The target was an HTH gntR-type domain-containing protein from Coriobacteriia: MSALETFALDHTSGLPVWIQIKNRIAYLIGSGAYGPGDRLPTVRALAVDLDISYNTVNRAYMDLEREGYISTRKGRGTFVAERHDLGARTASDSPIELVIDDMIRVCANAGLADDDIVAMVEARLAHRDLMR

The starting design was a minibinder of 93 residues: SLKKLKKIFYKKGYKIFEKISDKVYKIIIKIAMKKNGDEVDDDFDDDEEEEYYFKYKEDILQHLYILDIMDKIFYKIMNILWNKVKPIILKNQ

In silico complex, binder last:
Amino acid sequence: MSALETFALDHTSGLPVWIQIKNRIAYLIGSGAYGPGDRLPTVRALAVDLDISYNTVNRAYMDLEREGYISTRKGRGTFVAERHDLGARTASDSPIELVIDDMIRVCANAGLADDDIVAMVEARLAHRDLMR
Amino acid sequence: SLKKLKKIFYKKGYKIFEKISDKVYKIIIKIAMKKNGDEVDDDFDDDEEEEYYFKYKEDILQHLYILDIMDKIFYKIMNILWNKVKPIILKNQ
Repeated sequence: MSALETFALDHTSGLPVWIQIKNRIAYLIGSGAYGPGDRLPTVRALAVDLDISYNTVNRAYMDLEREGYISTRKGRGTFVAERHDLGARTASDSPIELVIDDMIRVCANAGLADDDIVAMVEARLAHRDLMR
Repeated sequence: SLKKLKKIFYKKGYKIFEKISDKVYKIIIKIAMKKNGDEVDDDFDDDEEEEYYFKYKEDILQHLYILDIMDKIFYKIMNILWNKVKPIILKNQ
């Protein structure tokens, strides 16, 4: 709980704020910091803690629920999906894959074609190897 | 530092964007009401907004791409504005 509430948003990152929230929660679930049945903060409480609108947090929760990471029970709150649901859904979905998908989305939104994205990654990897 | 000023600038711009995005989300809910043949509620609070989400979930989700487009436009606008403000900040150092 405190790791999510102390999480810092980066408005300059090029990632929409709701995606940053989604990625953080997905990471906490994938890493085991949030386990099946664990209760998430309410959308309103998290919005107050992060100093952002209800709608922004709710978009993250909506997308996480659609992807099967969390489940909302009317009048009861929002919880990490049960492990059998996560296992069936997460066999190919890791926190690393979510980060990569978001990087691809940011690049595409900036106007890069797929081949340009691949070339950029290859160039960055080559640059890193030269700095070794 | 320039990095700190950029973060403050983008956060302030995001606060303005949030207000617009919140209004668009409420419009998406009203569209879902109308599509289901229900009377459109023009003035609902956060508790009612949450209830309407559960009632109209599938229709609301079909229109969330509009908010994705708005996110893209927001970052393009903020980049343009920052590039105009940055030189002014550097002159005053």

The site comprised a target loop running from H11 to P16, the adjoining V17 and W18, and a largely polar stretch from R44 to R66 that included the hydrophobic M62. Binder helix 1 ran from target H11 and T12 past D51 and S53, while helix 2 passed target R44, M62 and R59 and returned to the loop. All structures and effects on binding were computed predictions, and none was measured. Each mutant was compared with the parent sequence, the best design at that point.

The model indicated that Y10Q, S21D and L67W together greatly weakened the interface. In the parent, binder Y10 rested against target H11 and T12, L67 lay against target R59, and S21 grazed target N55 and R59. The mutant could not be placed reliably, so a lost ring at position 10 and crowding at position 67 remained only possible causes.

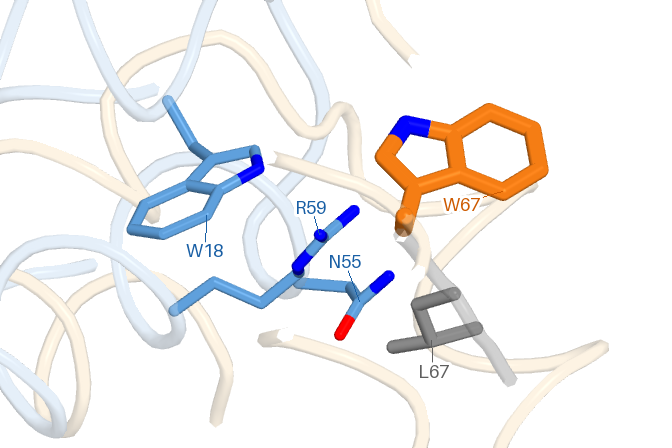
L67W near target W18, N55 and R59, overlaid on the parent pose, with the old side chain gray, the new one orange and target residues blue. In every panel, a dashed line is a polar contact in that particular model; the description keeps to bonds found in a majority of the models.

In the K15I and S21D mutant, predicted engagement with the target faded sharply, and no dependable binding arrangement emerged. Binder K15 had formed a salt bridge with target D51 and a hydrogen bond to its backbone. Isoleucine can provide neither, although its effect could not be separated from that of S21D.

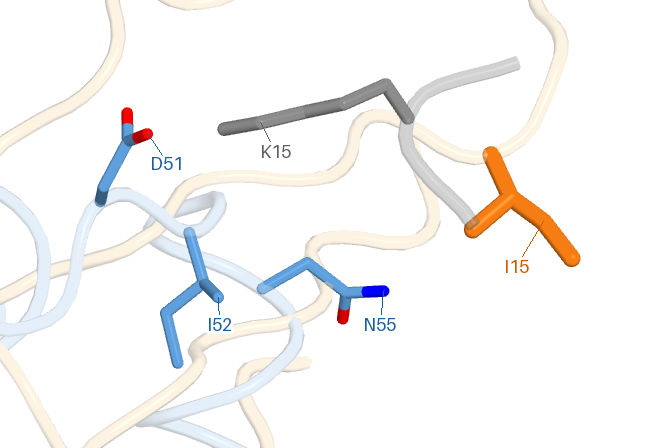
K15I near target D51, I52 and N55, overlaid on the parent pose.

Y14L with Y53F was predicted to be a large setback, leaving the binder's position uncertain. Binder Y14 had contacted target H11 and V17 and hydrogen-bonded to target T56, while Y53 lay against target M62. Both hydroxyls were removed, and the smaller leucine may also have filled the space beside target V17 poorly.

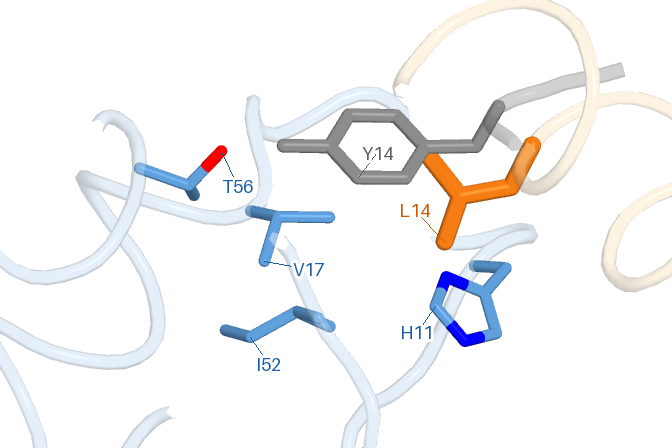
Y14L among target H11, V17, I52 and T56.

With K6R, Y10L and E50N, the design was expected to rank far below the parent sequence as a binder. Binder K6 and Y10 had both covered target T12, and E50 had only brushed target Y54. No reliable complex was obtained, but leucine may have been a poor replacement for a flat ring against target H11.

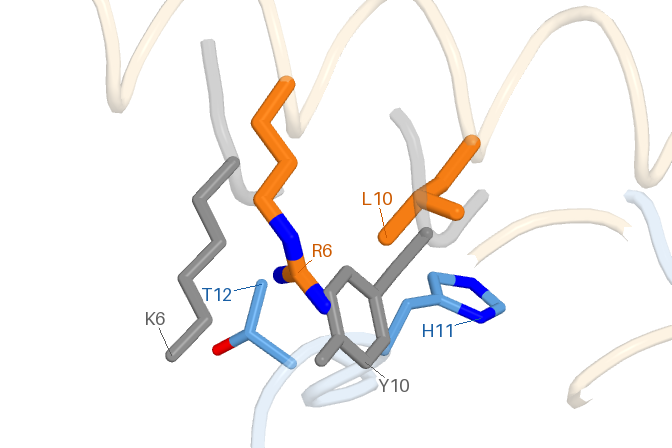
Y10L and K6R beside target H11 and T12.

According to the model, D68G with Y75F weakened the interface and left the pose unresolved. Glycine removed the carboxylate that had paired with target R59, and it also tends to destabilize helices. Phenylalanine kept the ring that had lain along target G14, L15 and P16, but lacked a hydroxyl to bond with that loop's backbone. Either substitution could have been responsible.

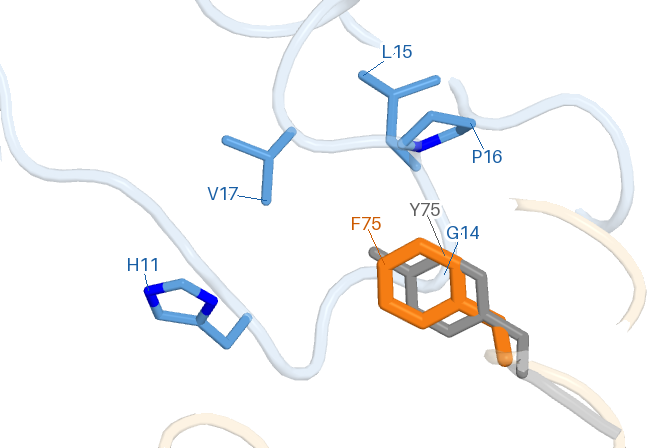
Y75F beside target H11, G14, L15, P16 and V17.

The S21N and F54E mutant's engagement was predicted to intensify, and it became the parent sequence. Binder N21 touched target N55 and R59 as lightly as serine had, while E54 gave up the phenylalanine's contact with target T72 without finding a stable partner. Hydrogen bonds from binder Y14 and E18 to target T56 also disappeared. The contacts therefore did not explain the gain.

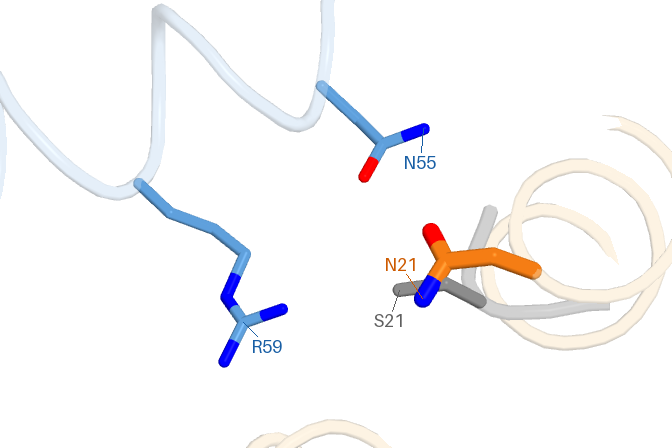
S21N near target N55 and R59.

Y10D with K11R was computed to be a severe setback, with no trustworthy placement of the binder. Both original side chains had leaned on target H11. Arginine preserved the charge at position 11, which made the exchange of a broad ring for a short acid at position 10 the more plausible cause, though it was not tested alone.

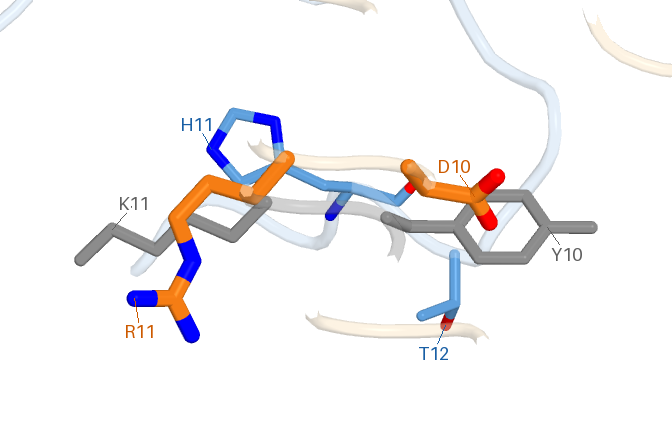
Y10D and K11R beside target H11 and T12.

With D22S, Y25H and Y75S, predicted binding fell far below that of the parent sequence. Binder H25 kept the contact with target N55, but S22 lost the aspartate's hydrogen bonds to target S53 and N55, and S75 scarcely reached target G14. Binder L67 and D71 also lost their hold on target R59. New polar contacts from helix 1 apparently did not compensate.

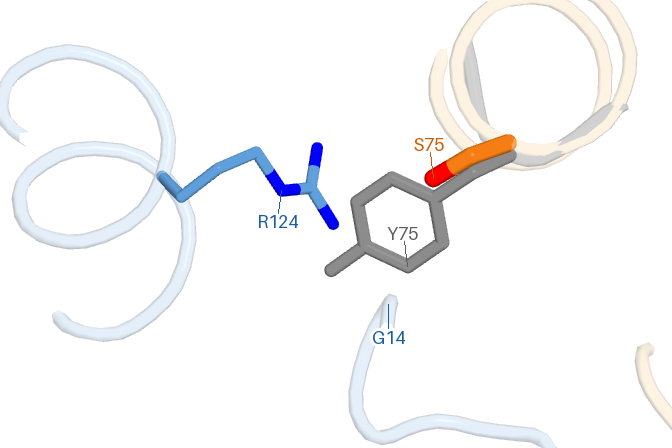
Y75S with target G14 and R124, the parent binder overlaid on the mutant pose.

The model indicated that Y14F, I69K and D71W strengthened the interface, and all three were carried forward. Binder W71 gave up the aspartate's salt bridge with target R59 and hydrogen bond to target W18, but spread across target P16, V17, W18 and T56. Binder F14 retained its packing and added target I52, E18 gained hydrogen bonds to target S53 and T56, and position 69 made no stable contact before or after. Better coverage of this mostly nonpolar patch probably outweighed the polar losses, although no single substitution could be credited.

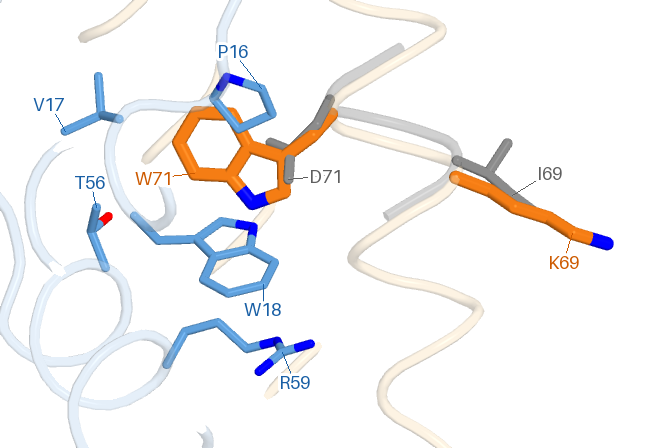
D71W and I69K with target P16, V17, W18, T56 and R59.

In the K11L and Y75T mutant, modelled engagement dropped steeply and no clear pose remained. Binder K11 had rested on target H11, while Y75 had covered target G14 to P16 and bonded to the backbone of target L15. Threonine, which is short and less suited to a helix, probably could not span the same distance.

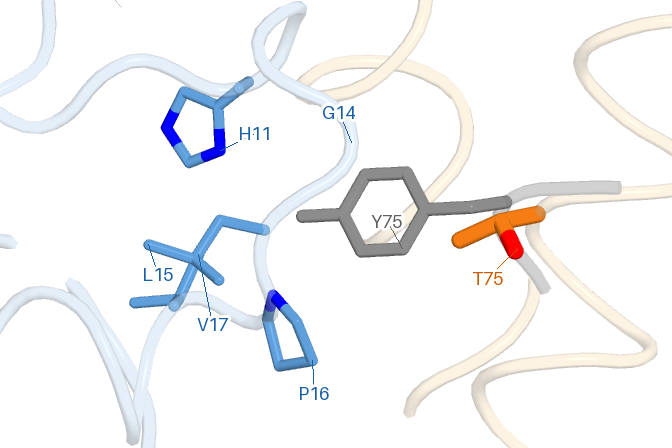
Y75T near target H11, G14, L15, P16 and V17, overlaid on the parent pose.

K6Y with D22L was a predicted setback, and the binder adopted a different pose. Position 22 left its hydrogen bonds with target S53 and N55 to lie against target G14 and L15, while position 6 moved from target T12 to a marginal contact with target Y27. Removing a polar anchor may have allowed this rearrangement.

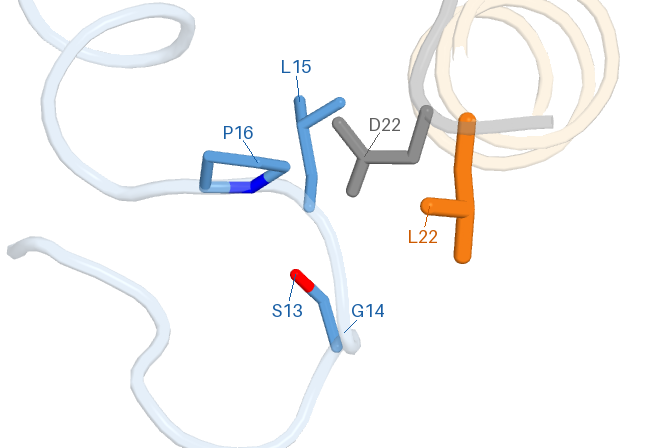
D22L near target S13, G14, L15 and P16, the parent binder overlaid on the mutant pose.

With E18Y and E50M, the design was expected to bind far less well than the parent sequence, and its placement was unreliable. Binder E18 had sat against target I52 and hydrogen-bonded to target T56 and to both the side chain and backbone of target S53, a network that tyrosine was unlikely to reproduce. Methionine, meanwhile, could not maintain the salt bridge between binder E50 and target R44.

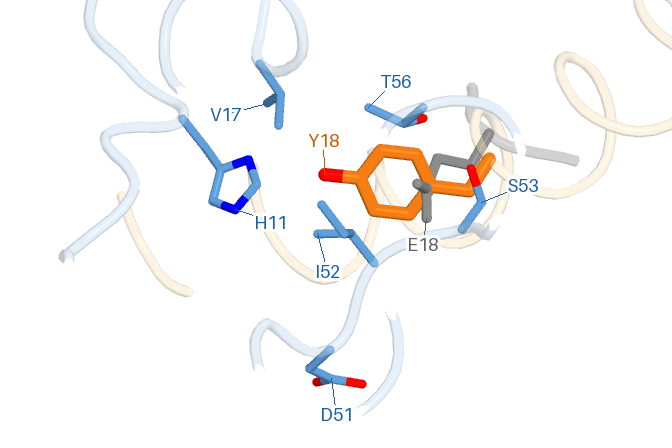
E18Y among target H11, V17, D51, I52, S53 and T56.

In the model, E18Y combined with L61W and Y75N greatly weakened the interface, again without a settled pose. Besides removing the same carboxylate, this mutant enlarged the side chain facing target M62 and took a ring away from the target loop. The repeated result cast suspicion on E18Y without isolating it.

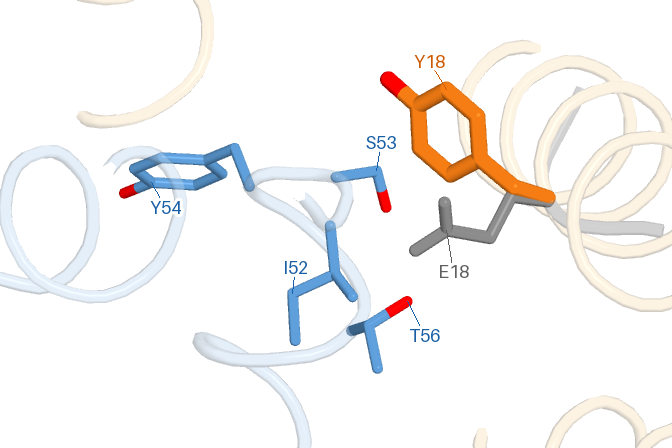
E18Y near target I52, S53, Y54 and T56, overlaid on the parent pose.

The E54K and W71L mutant's engagement was predicted to fade drastically, and no credible complex was found. Binder E54 had lacked a stable partner, whereas W71 had covered target P16, V17, W18 and T56. Leucine probably offered too little surface for that patch, although reversing the charge at position 54 may also have contributed.

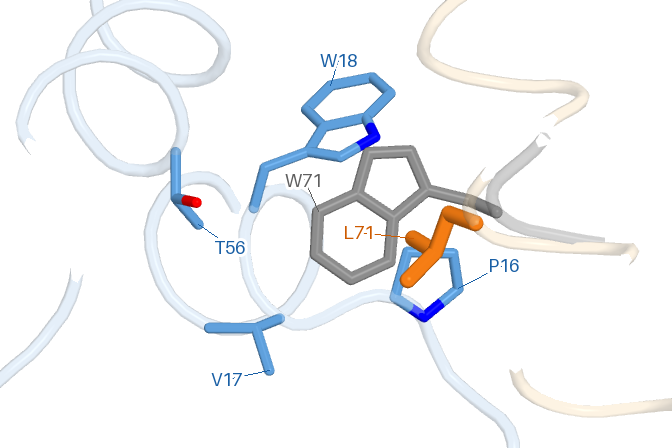
W71L near target P16, V17, W18 and T56, overlaid on the parent pose.

K15I with D46W was computed to be a setback. Binder I15 lost the lysine's bonds to target D51. Binder W46 made a backbone hydrogen bond to target R44, which the aspartate had only grazed, and E49 gained contact with target Y54, but binder E50 lost its salt bridge to target R44. The new contacts appeared to be worth less than the lost charge pairs.

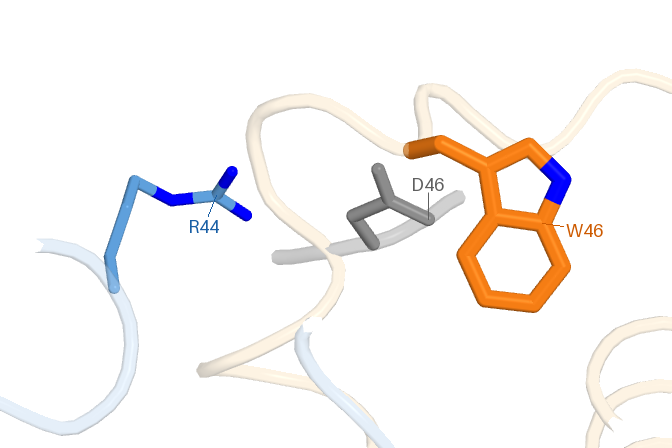
D46W beside target R44.

With K57E and K86A, the design ranked above the parent sequence in predicted binding, and both substitutions were kept. Neither new residue held a stable target contact, and the salt bridge from binder K57 to target E65 was lost. Elsewhere, binder F17 met target W18, E54 paired with target K74, and L61 reached target R66, while W71 withdrew from target V17 and T56 and Y75 lost its bond to target L15. The benefit thus seemed indirect, perhaps arising from a small adjustment of the helices on the target.

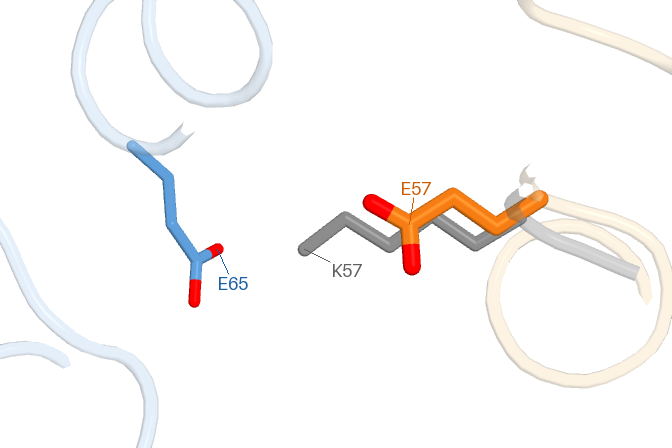
K57E near target E65.

The model indicated that Y10L with E18N severely weakened the interface, leaving no well-defined pose. Leucine removed the ring lying against target H11 and T12. Asparagine, shorter than glutamate and uncharged, probably could not sustain the bonds to target S53 and T56. The share of each substitution remained unknown.

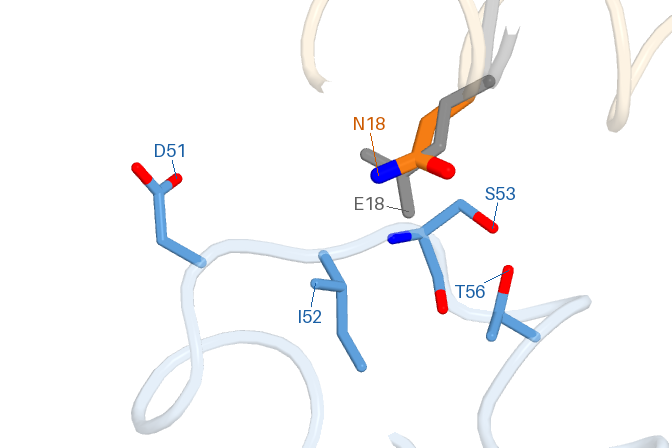
E18N among target D51, I52, S53 and T56.

The best design overall carried Y14F, S21N, F54E, K57E, I69K, D71W and K86A, had a confidently modelled interface, and ranked far above the start in predicted binding: SLKKLKKIFYKKGFKIFEKINDKVYKIIIKIAMKKNGDEVDDDFDDDEEEEYYEKYEEDILQHLYILDKMWKIFYKIMNILWNKVAPIILKNQ

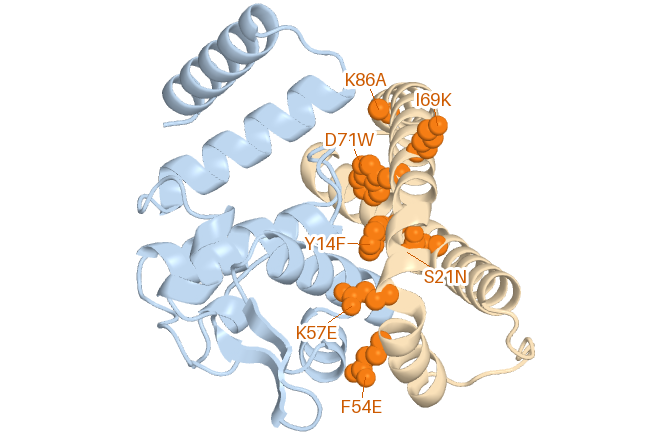
The whole final complex, with the target pale blue, the binder pale orange and side chains that differ from the start as orange spheres.

Taken together, the predictions favored aromatic side chains around the target segment from H11 to W18. These were binder Y10 against target H11 and T12, F14 against target H11, V17 and I52, F17 against target W18, and W71 across target G14 to P16 and W18. Binder Y75 completed the group, ending with hydrogen bonds to the backbone of target T12 and G14.

Over the rest of the site, they favored matched polar partners: binder K15 for target D51, E18 for target S53 and T56, and D22 for target S53 and N55. Acids on helix 2 met the target's basic residues, with D47 and E50 at target R44, E54 at target K74 and D68 at target R59. Binder Y53 and L61 supplied hydrophobic cover for target M62.

The predictions disfavored mutants that removed the rings at binder positions 10, 14, 71 or 75, stripped the charges from positions 15, 18, 22, 50 or 68, or placed aspartate at position 21. Not every salt bridge needed preserving, since those at positions 57 and 71 were given up in designs predicted to bind better. Because every mutant combined substitutions, these preferences remained inferences from groups of changes.